Mutating a minibinder against a Flavonifractor plautii helix-turn-helix domain

The target was a helix-turn-helix domain from Flavonifractor plautii.

Target sequence: MADYPKQLRERITKFREQKGVSESRMSRELGQSKCYLQQISSGKTLPSMGAFFRICEYLETLPIEFFWDDGIDSIYMHELLGRVKSMTKEDADYLLMSAKYLSGRGYTSKNQI

Starting binder sequence: LSVEEYEEAIDAGYEDPSFQEFARAILDSVGSDDEDIRLRVLGIVFTLLFRRWRRRRRRRRRR

Predicted structure:
Amino acid sequence: MADYPKQLRERITKFREQKGVSESRMSRELGQSKCYLQQISSGKTLPSMGAFFRICEYLETLPIEFFWDDGIDSIYMHELLGRVKSMTKEDADYLLMSAKYLSGRGYTSKNQI
Amino acid sequence: LSVEEYEEAIDAGYEDPSFQEFARAILDSVGSDDEDIRLRVLGIVFTLLFRRWRRRRRRRRRR
């Protein structure tokens, strides 16, 4: 079984080091506490969705680069992305709608009491 | 709740869903038991959401 939280942490560290910035500098440039990245890389936390997207924007990466663990280079990625592009709009909307619906259930916990 | 409203709420920090909950929900919606396929779908969905989220952020900052 793939351990995507561990892979996510390792990929954040990899891309951060490729960009040449320290954990504390990256944390501050993201508008977070100086220990923010260290807490992620040490396994204490995972980012929220919005924080993850800001990390991707900062590192100039795409989320797919954090979850594609086949070691096989661009051939499989290119073919899979091509298949996603050839999906009907309806099928693509179904995937996004499913994600929205499921996240909405966890998202609505702050309804009034 | 539209996709745009959801993305705006995430960008504003409102009740941001945990990464683990959202990832699990996507993985549960995939009909395959193959872990490589499940992770690829997760990456594609997050990438589509990221592209839409990033486009909305750029429009906001340009104002």
């Amino acid at each position: 079984m793939a351990d995507y939280p561990k892979q996510l942490r390792e990929r954040i560290t990899k891309f951060r080091e490729q960009k040449g910035v320290s954990e504390s500098r990256m944390s501050r440039e993201l508008g977070q506490s100086k220990c923010y990245l260290q807490q992620i890389s040490s396994g204490k936390t995972l980012p929220s969705m919005g924080a993850f997207f800001r990390i991707c924007e900062y590192l100039e990466t795409l989320p797919i680069e954090f979850f594609w663990d086949d070691g096989i280079d661009s051939i499989y990625m290119h073919e899979l992305l091509g298949r996603v592009k050839s999906m009907t709009k309806e099928d693509a909307d179904y995937l996004l709608m499913s994600a929205k619906y499921l996240s909405g259930r966890g998202y609505t916990s702050k309804n009034q009491i | 709740l539209s996709v745009e409203e959801y993305e705006e709420a995430i960008d504003a920090g409102y009740e941001d869903p945990s990464f683990q909950e959202f990832a699990r929900a996507i993985l549960d919606s995939v009909g395959s038991d193959d872990e490589d396929i499940r992770l690829r779908v997760l990456g594609i969905v997050f990438t589509l959401l990221f592209r839409r989220w990033r486009r909305r952020r750029r429009r906001r900052r340009r104002r």

All structures and effects described here were predicted by computation and judged at the modelled interface, not measured.

The first variant, p.Asp16Leu/p.Thr47Trp/p.Leu48Ile, took the starting binder as its baseline. Binder Asp16, in a loop, had hydrogen-bonded to target Ser48 and the Gly50 backbone. In the binder's third helix, Thr47 had rested on target Leu62 and Pro63 and hydrogen-bonded to the Ile64 backbone, while binder Leu48 had grazed target Leu96. Predicted affinity fell far below the baseline. The variant could not be placed reliably on the target, perhaps because two hydrogen-bonding side chains had been replaced at once.

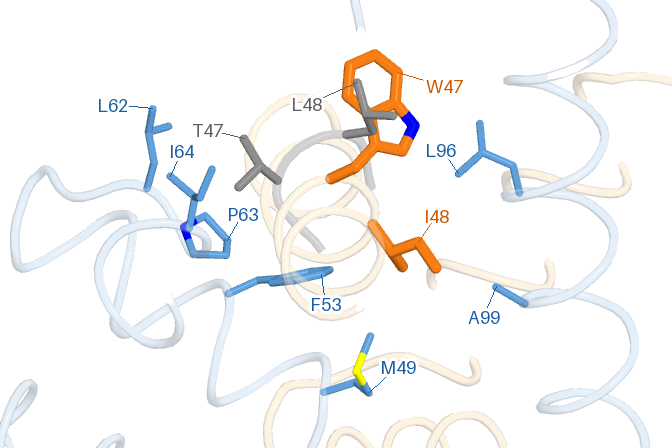
Binder p.Thr47Trp/p.Leu48Ile overlaid on the baseline pose near target Leu62, Pro63, Ile64 and Leu96, with old side chains gray, new ones orange and target residues blue. Throughout, dashed lines are the polar contacts of just the one model drawn; the text goes by what most predictions agree on, which may be fewer bonds.

In p.Tyr14Phe/p.Glu35Gln/p.Arg61Ile, binder Glu35 in the third helix had touched target Met1, whereas binder Tyr14 and Arg61 had no consistent partner. The variant brought no predicted gain or loss, and the baseline stayed. Binder Gln35 only brushed target Asp3, and the other new residues made no lasting contact, suggesting that these positions contributed little.

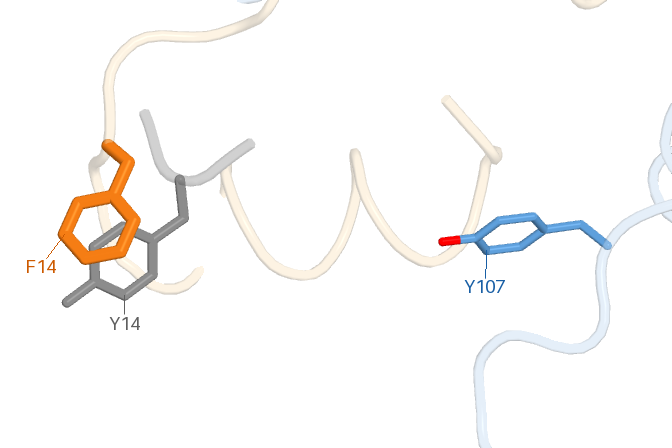
Binder p.Tyr14Phe shown with target Tyr107.

The variant p.Tyr6Thr/p.Ala25Ile/p.Thr47Leu changed two noncontacting residues in the binder's first and second helices, along with Thr47, the partner of the target's Ile64 backbone. Predicted recognition of the target was far poorer, and no dependable binding arrangement emerged. Leucine is larger than threonine and lacks its hydroxyl, so crowding or a lost hydrogen bond was plausible, though the other mutations could have contributed.

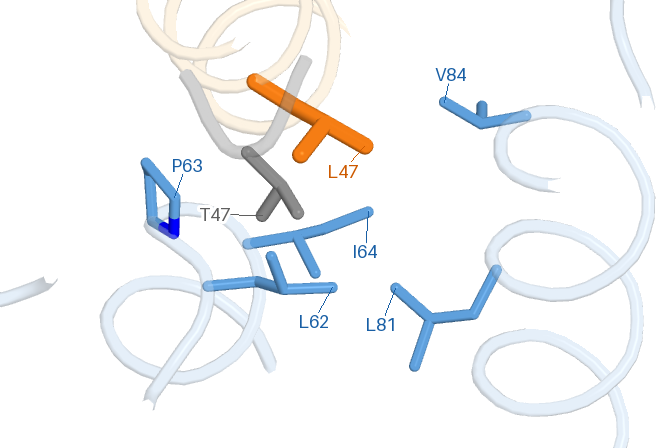
Binder p.Thr47Leu shown with target Leu62, Pro63 and Ile64.

Next came p.Glu15Phe/p.Gly43Tyr/p.Trp53Lys. The binder's loop residue Glu15 had no regular partner. In its third helix, Gly43 had lightly touched target Pro63, Ile64 and Phe67, and binder Trp53 had lain across target Phe53, Arg54 and Glu57. Carrying these mutations, the binder was expected to be much weaker than the baseline. Its position was unresolved. Tyrosine may not have fitted where glycine allowed a close approach, and lysine lacks tryptophan's broad packing face.

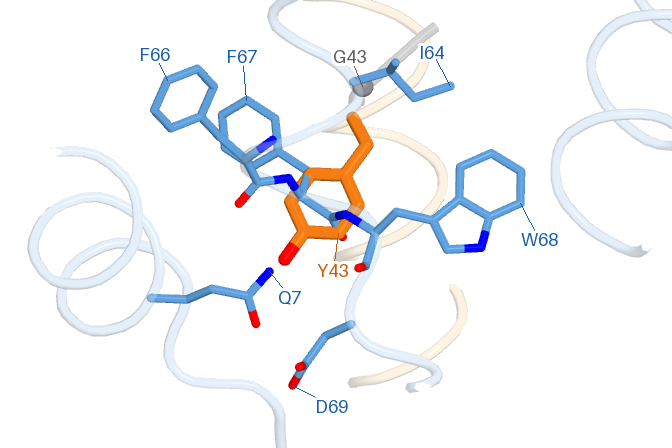
Binder p.Gly43Tyr overlaid on the baseline pose near target Ile64, Phe67 and Trp68.

The variant p.Gly43Val/p.Thr47Ile/p.Arg61Tyr altered binder Gly43 and Thr47, both facing target Pro63 and Ile64, plus the binder's unengaged Arg61. Computed affinity was greatly diminished, with no trustworthy placement. Binder positions 43 and 47 lie one helical turn apart, so enlarging both may have held the helix away from the target backbone.

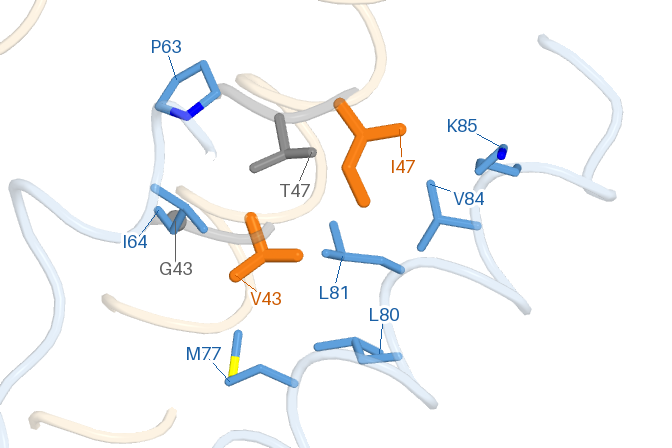
Binder p.Gly43Val/p.Thr47Ile shown with target Pro63, Ile64 and Leu81.

With p.Glu15Arg/p.Phe19Trp/p.Phe22Glu, the mutations fell on the binder's free Glu15 and its second helix. There Phe19 had nestled among target Tyr4, Leu8, Met49, Phe52 and Phe67, and binder Phe22 had leaned on target Met49. This variant was dropped, as it was predicted to bind worse. Its contacts could not be established, but tryptophan may have overfilled a hydrophobic pocket, and charged glutamate is a poor match for methionine.

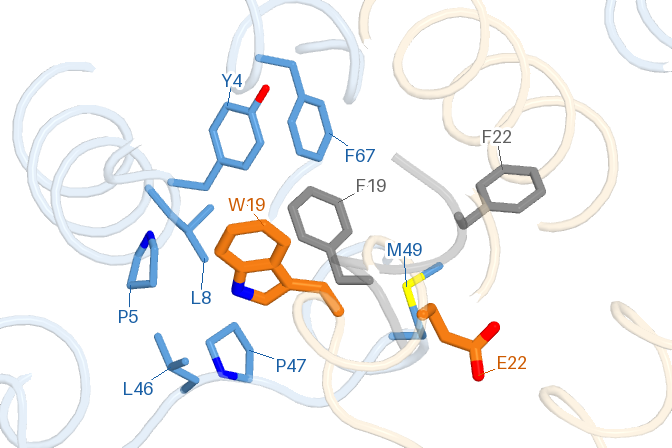
Binder p.Phe19Trp/p.Phe22Glu shown with target Tyr4, Leu8, Met49 and Phe67.

In p.Asp16Phe/p.Arg24Tyr/p.Leu49Val, binder Asp16 had bonded to target Ser48 and Gly50, binder Arg24 had no stable contact, and binder Leu49 in the third helix had met target Phe53. Modelled recognition was poorer than the baseline's, and the binding geometry was uncertain. Phenylalanine cannot supply aspartate's hydrogen bonds and valine has less reach than leucine, so either could have mattered.

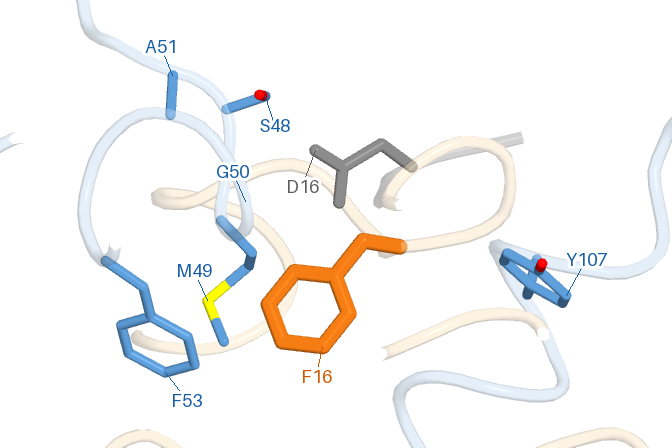
Binder p.Asp16Phe overlaid on the baseline pose near target Ser48, Met49 and Gly50.

The variant p.Asp16Tyr/p.Leu42Thr/p.Trp53Phe replaced the same loop aspartate and two third-helix residues. Binder Leu42 had pressed against target Phe67, and binder Trp53 against target Phe53, Arg54 and Glu57. With these mutations, the binder was predicted to be far weaker. No convincing complex formed in the model. Besides the change to the loop's hydrogen bonds, a small polar threonine and a smaller ring probably offered less hydrophobic cover.

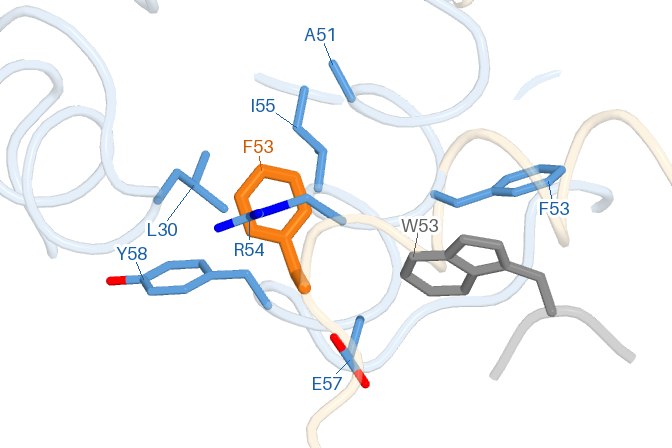
Binder p.Trp53Phe overlaid on the baseline pose near target Phe53, Arg54 and Glu57.

In p.Leu1Asp/p.Phe19Asp, the binder's terminal Leu1 had hydrogen-bonded through its backbone to target Lys100, and binder Phe19 had occupied the hydrophobic pocket. Predicted affinity declined from the baseline, and the variant had no well-defined position. Burying a charge among nonpolar groups is costly, which made binder Asp19 the likelier cause, although it was not tested alone.

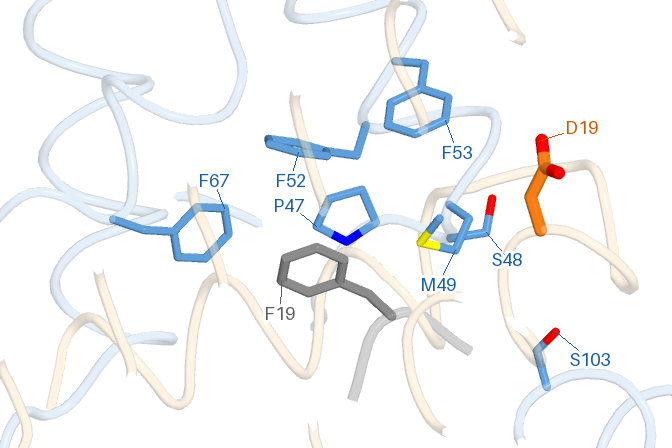
Binder p.Phe19Asp overlaid on the baseline pose near target Met49, Phe52 and Phe67.

The pair p.Ala23Phe/p.Phe50Ser followed. Ala23, in the binder's second helix, had touched target Tyr4, and Phe50, in its third, had sat among target Phe53, Cys56, Glu57, Leu62 and Pro63. The variant was discarded, with much worse predicted binding. It could not be positioned with confidence. Serine would leave the aromatic ring's site largely empty, while the added phenylalanine might have crowded target Tyr4.

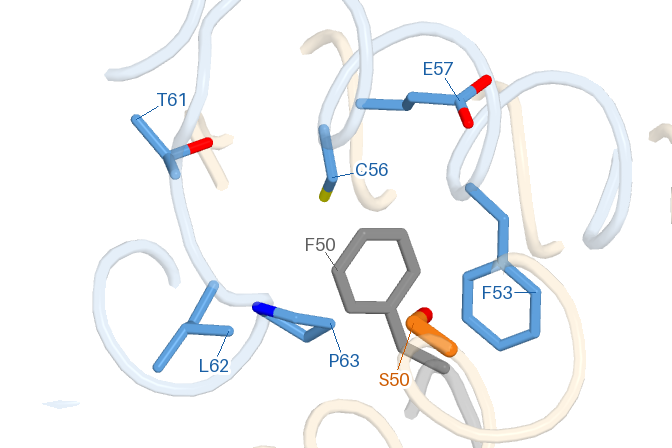
Binder p.Phe50Ser overlaid on the baseline pose near target Phe53, Cys56, Leu62 and Pro63.

The variant p.Ala23Pro/p.Phe50Tyr/p.Arg54Ala changed those same positions and binder Arg54, which had skimmed target Glu57. Predicted recognition was intact but no better, so the baseline remained. Binder Pro23 still touched target Tyr4, and binder Tyr50 kept the old ring's partners except target Glu57. Binder Ala54 had no persistent contact, while binder Leu48 settled against target Leu96. The contrast with serine suggested that binder position 50 needed a large ring but tolerated an added hydroxyl.

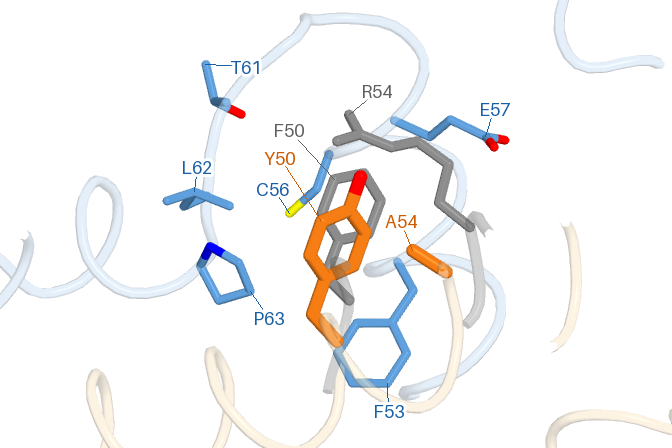
Binder p.Phe50Tyr/p.Arg54Ala shown with target Phe53, Cys56, Glu57 and Leu62.

In p.Pro17Val/p.Gln20Arg, the binder's loop residue Pro17 had only grazed target Met49, and its second-helix Gln20 had rested on target Leu46. Carrying this pair, the binder was predicted to be far stronger, and it became the baseline. Binder Val17 packed against target Met49 and shared a backbone hydrogen bond with it, while binder Arg20 stayed on target Leu46. Binder Glu15, though unchanged, gained backbone hydrogen bonds to target Ser48 and Gly50 and a salt bridge to target Arg54. Proline restricts the backbone and has no amide hydrogen, so replacing it plausibly let the whole loop engage, but the two mutations were not separated.

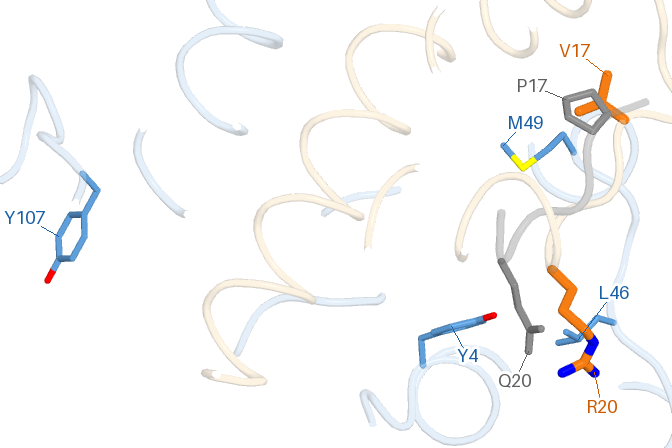
Binder p.Pro17Val/p.Gln20Arg shown with target Tyr4, Leu46 and Met49.

On this baseline, p.Val3Ser/p.Trp53His changed the binder's first-helix Val3, which had scarcely reached target Lys100, and its Trp53, which had covered target Phe53, Arg54 and Glu57. Computed affinity dropped sharply, leaving no reliable picture of the contacts. Histidine, like lysine and phenylalanine before it, may have been too small to cover that surface.

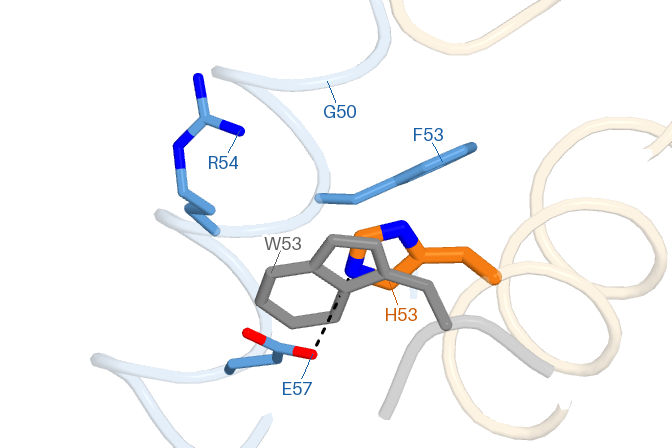
Binder p.Trp53His shown with target Phe53, Arg54 and Glu57.

The variant p.Glu15Val/p.Phe22Tyr replaced binder Glu15, now engaged with target Ser48, Gly50 and Arg54, and binder Phe22, which lay on target Met49. It was set aside, being predicted to bind far worse. Binder Val15 kept the backbone bond to target Ser48 but lost the Gly50 bond and the salt bridge. Binder Tyr22 still met target Met49, and binder Arg55 came up against the similarly charged target Lys89. Lost attraction and added repulsion could both have contributed.

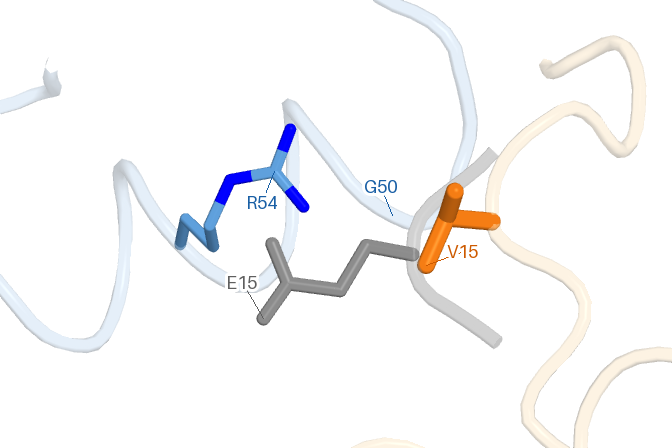
Binder p.Glu15Val shown with target Gly50 and Arg54.

In p.Glu15Asp/p.Asp36Arg/p.Leu48Arg, the same salt-bridging glutamate changed along with two third-helix residues. Binder Asp36 had lacked a steady partner, and binder Leu48 by then lay against target Val84 and Leu96. Predicted recognition was better, and this variant became the baseline. Binder Asp15 retained the bond to target Ser48 and the bridge to target Arg54, though not the Gly50 bond. Binder Arg36 and the unchanged Arg40 both formed salt bridges with target Asp69, while binder Arg48 made no lasting contact. Reversing a charge near an acidic target residue may have outweighed the lost packing.

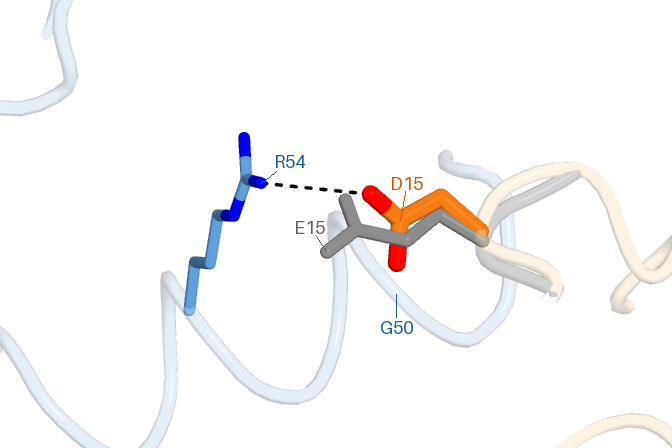
Binder p.Glu15Asp near target Gly50 and Arg54, with the previous binder overlaid on the variant's pose.

The variant p.Val41Leu/p.Trp53Leu paired a change at the binder's noncontacting Val41 with another at its Trp53, still spread over target Phe53, Arg54 and Glu57. With these mutations, the binder was expected to be much weaker than the baseline. It found no dependable placement, suggesting that hydrophobicity alone could not substitute for tryptophan's large, flat ring system.

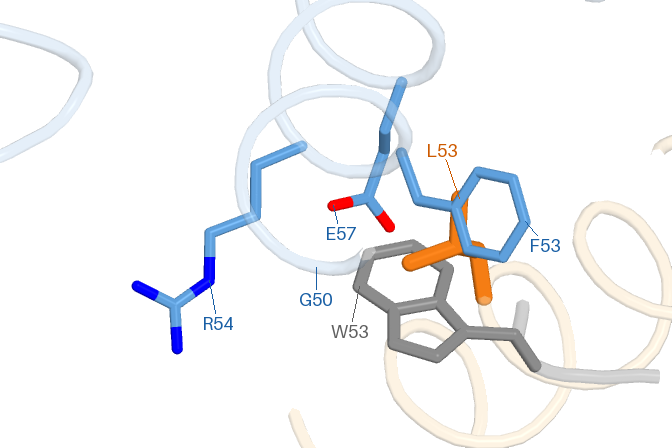
Binder p.Trp53Leu overlaid on the baseline pose near target Phe53, Arg54 and Glu57.

In p.Arg36Lys/p.Leu49Tyr, binder Arg36 had formed a salt bridge with target Asp69, and binder Leu49 had touched target Phe53. Predicted affinity was greatly reduced, and the baseline stood. Binder Lys36 still touched target Asp69 but bridged to target Asp73 instead, while binder Tyr49 remained on target Phe53. Elsewhere, binder Ile10 lost its packing on target Met49, and binder Arg57 no longer sat near the like charge of target Arg54. The binder may have shifted, but these contacts did not clearly explain so large a loss.

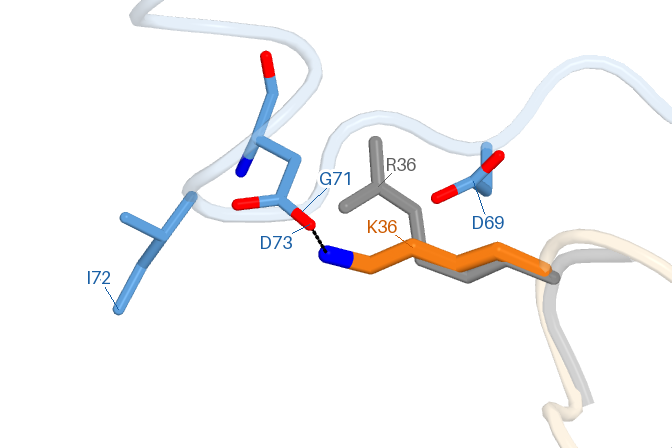
Binder p.Arg36Lys shown with target Asp69 and Asp73.

The best design overall carried p.Glu15Asp/p.Pro17Val/p.Gln20Arg/p.Asp36Arg/p.Leu48Arg. It was predicted to bind far better than the starting binder, and its interface was modelled with confidence.

Final binder sequence: LSVEEYEEAIDAGYDDVSFREFARAILDSVGSDDERIRLRVLGIVFTRLFRRWRRRRRRRRRR

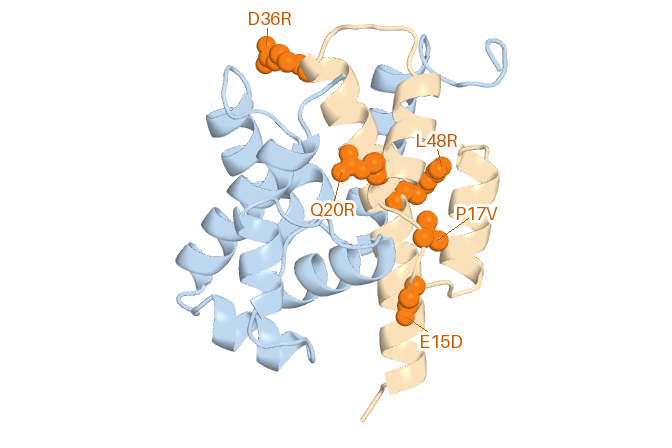
The whole final complex, with the target pale blue, the binder pale orange and side chains that differ from the start as orange spheres.

For this target, the predictions favored an aromatic core: binder Phe19 in the pocket around target Met49, Phe52 and Phe67, phenylalanine or tyrosine at binder position 50 beside target Phe53 and Pro63, and binder Trp53 across target Phe53, Arg54 and Glu57. Binder Phe22, Leu42, Leu49 and the untested Leu39 and Phe46 extended this hydrophobic surface. Near target Pro63 and Ile64, the predictions preferred the binder's small Gly43 and hydrogen-bonding Thr47.

Around that core, they favored an acidic residue at binder position 15 facing target Arg54, valine at binder position 17 with its backbone bonded to target Met49, and binder arginines 36 and 40 facing target Asp69. They disfavored variants that enlarged binder positions 43 or 47, replaced its Phe19 or Trp53, removed its ring at position 50, or put bulky uncharged residues in place of its Asp16. Because mutations always came in groups, each of these preferences remained an inference.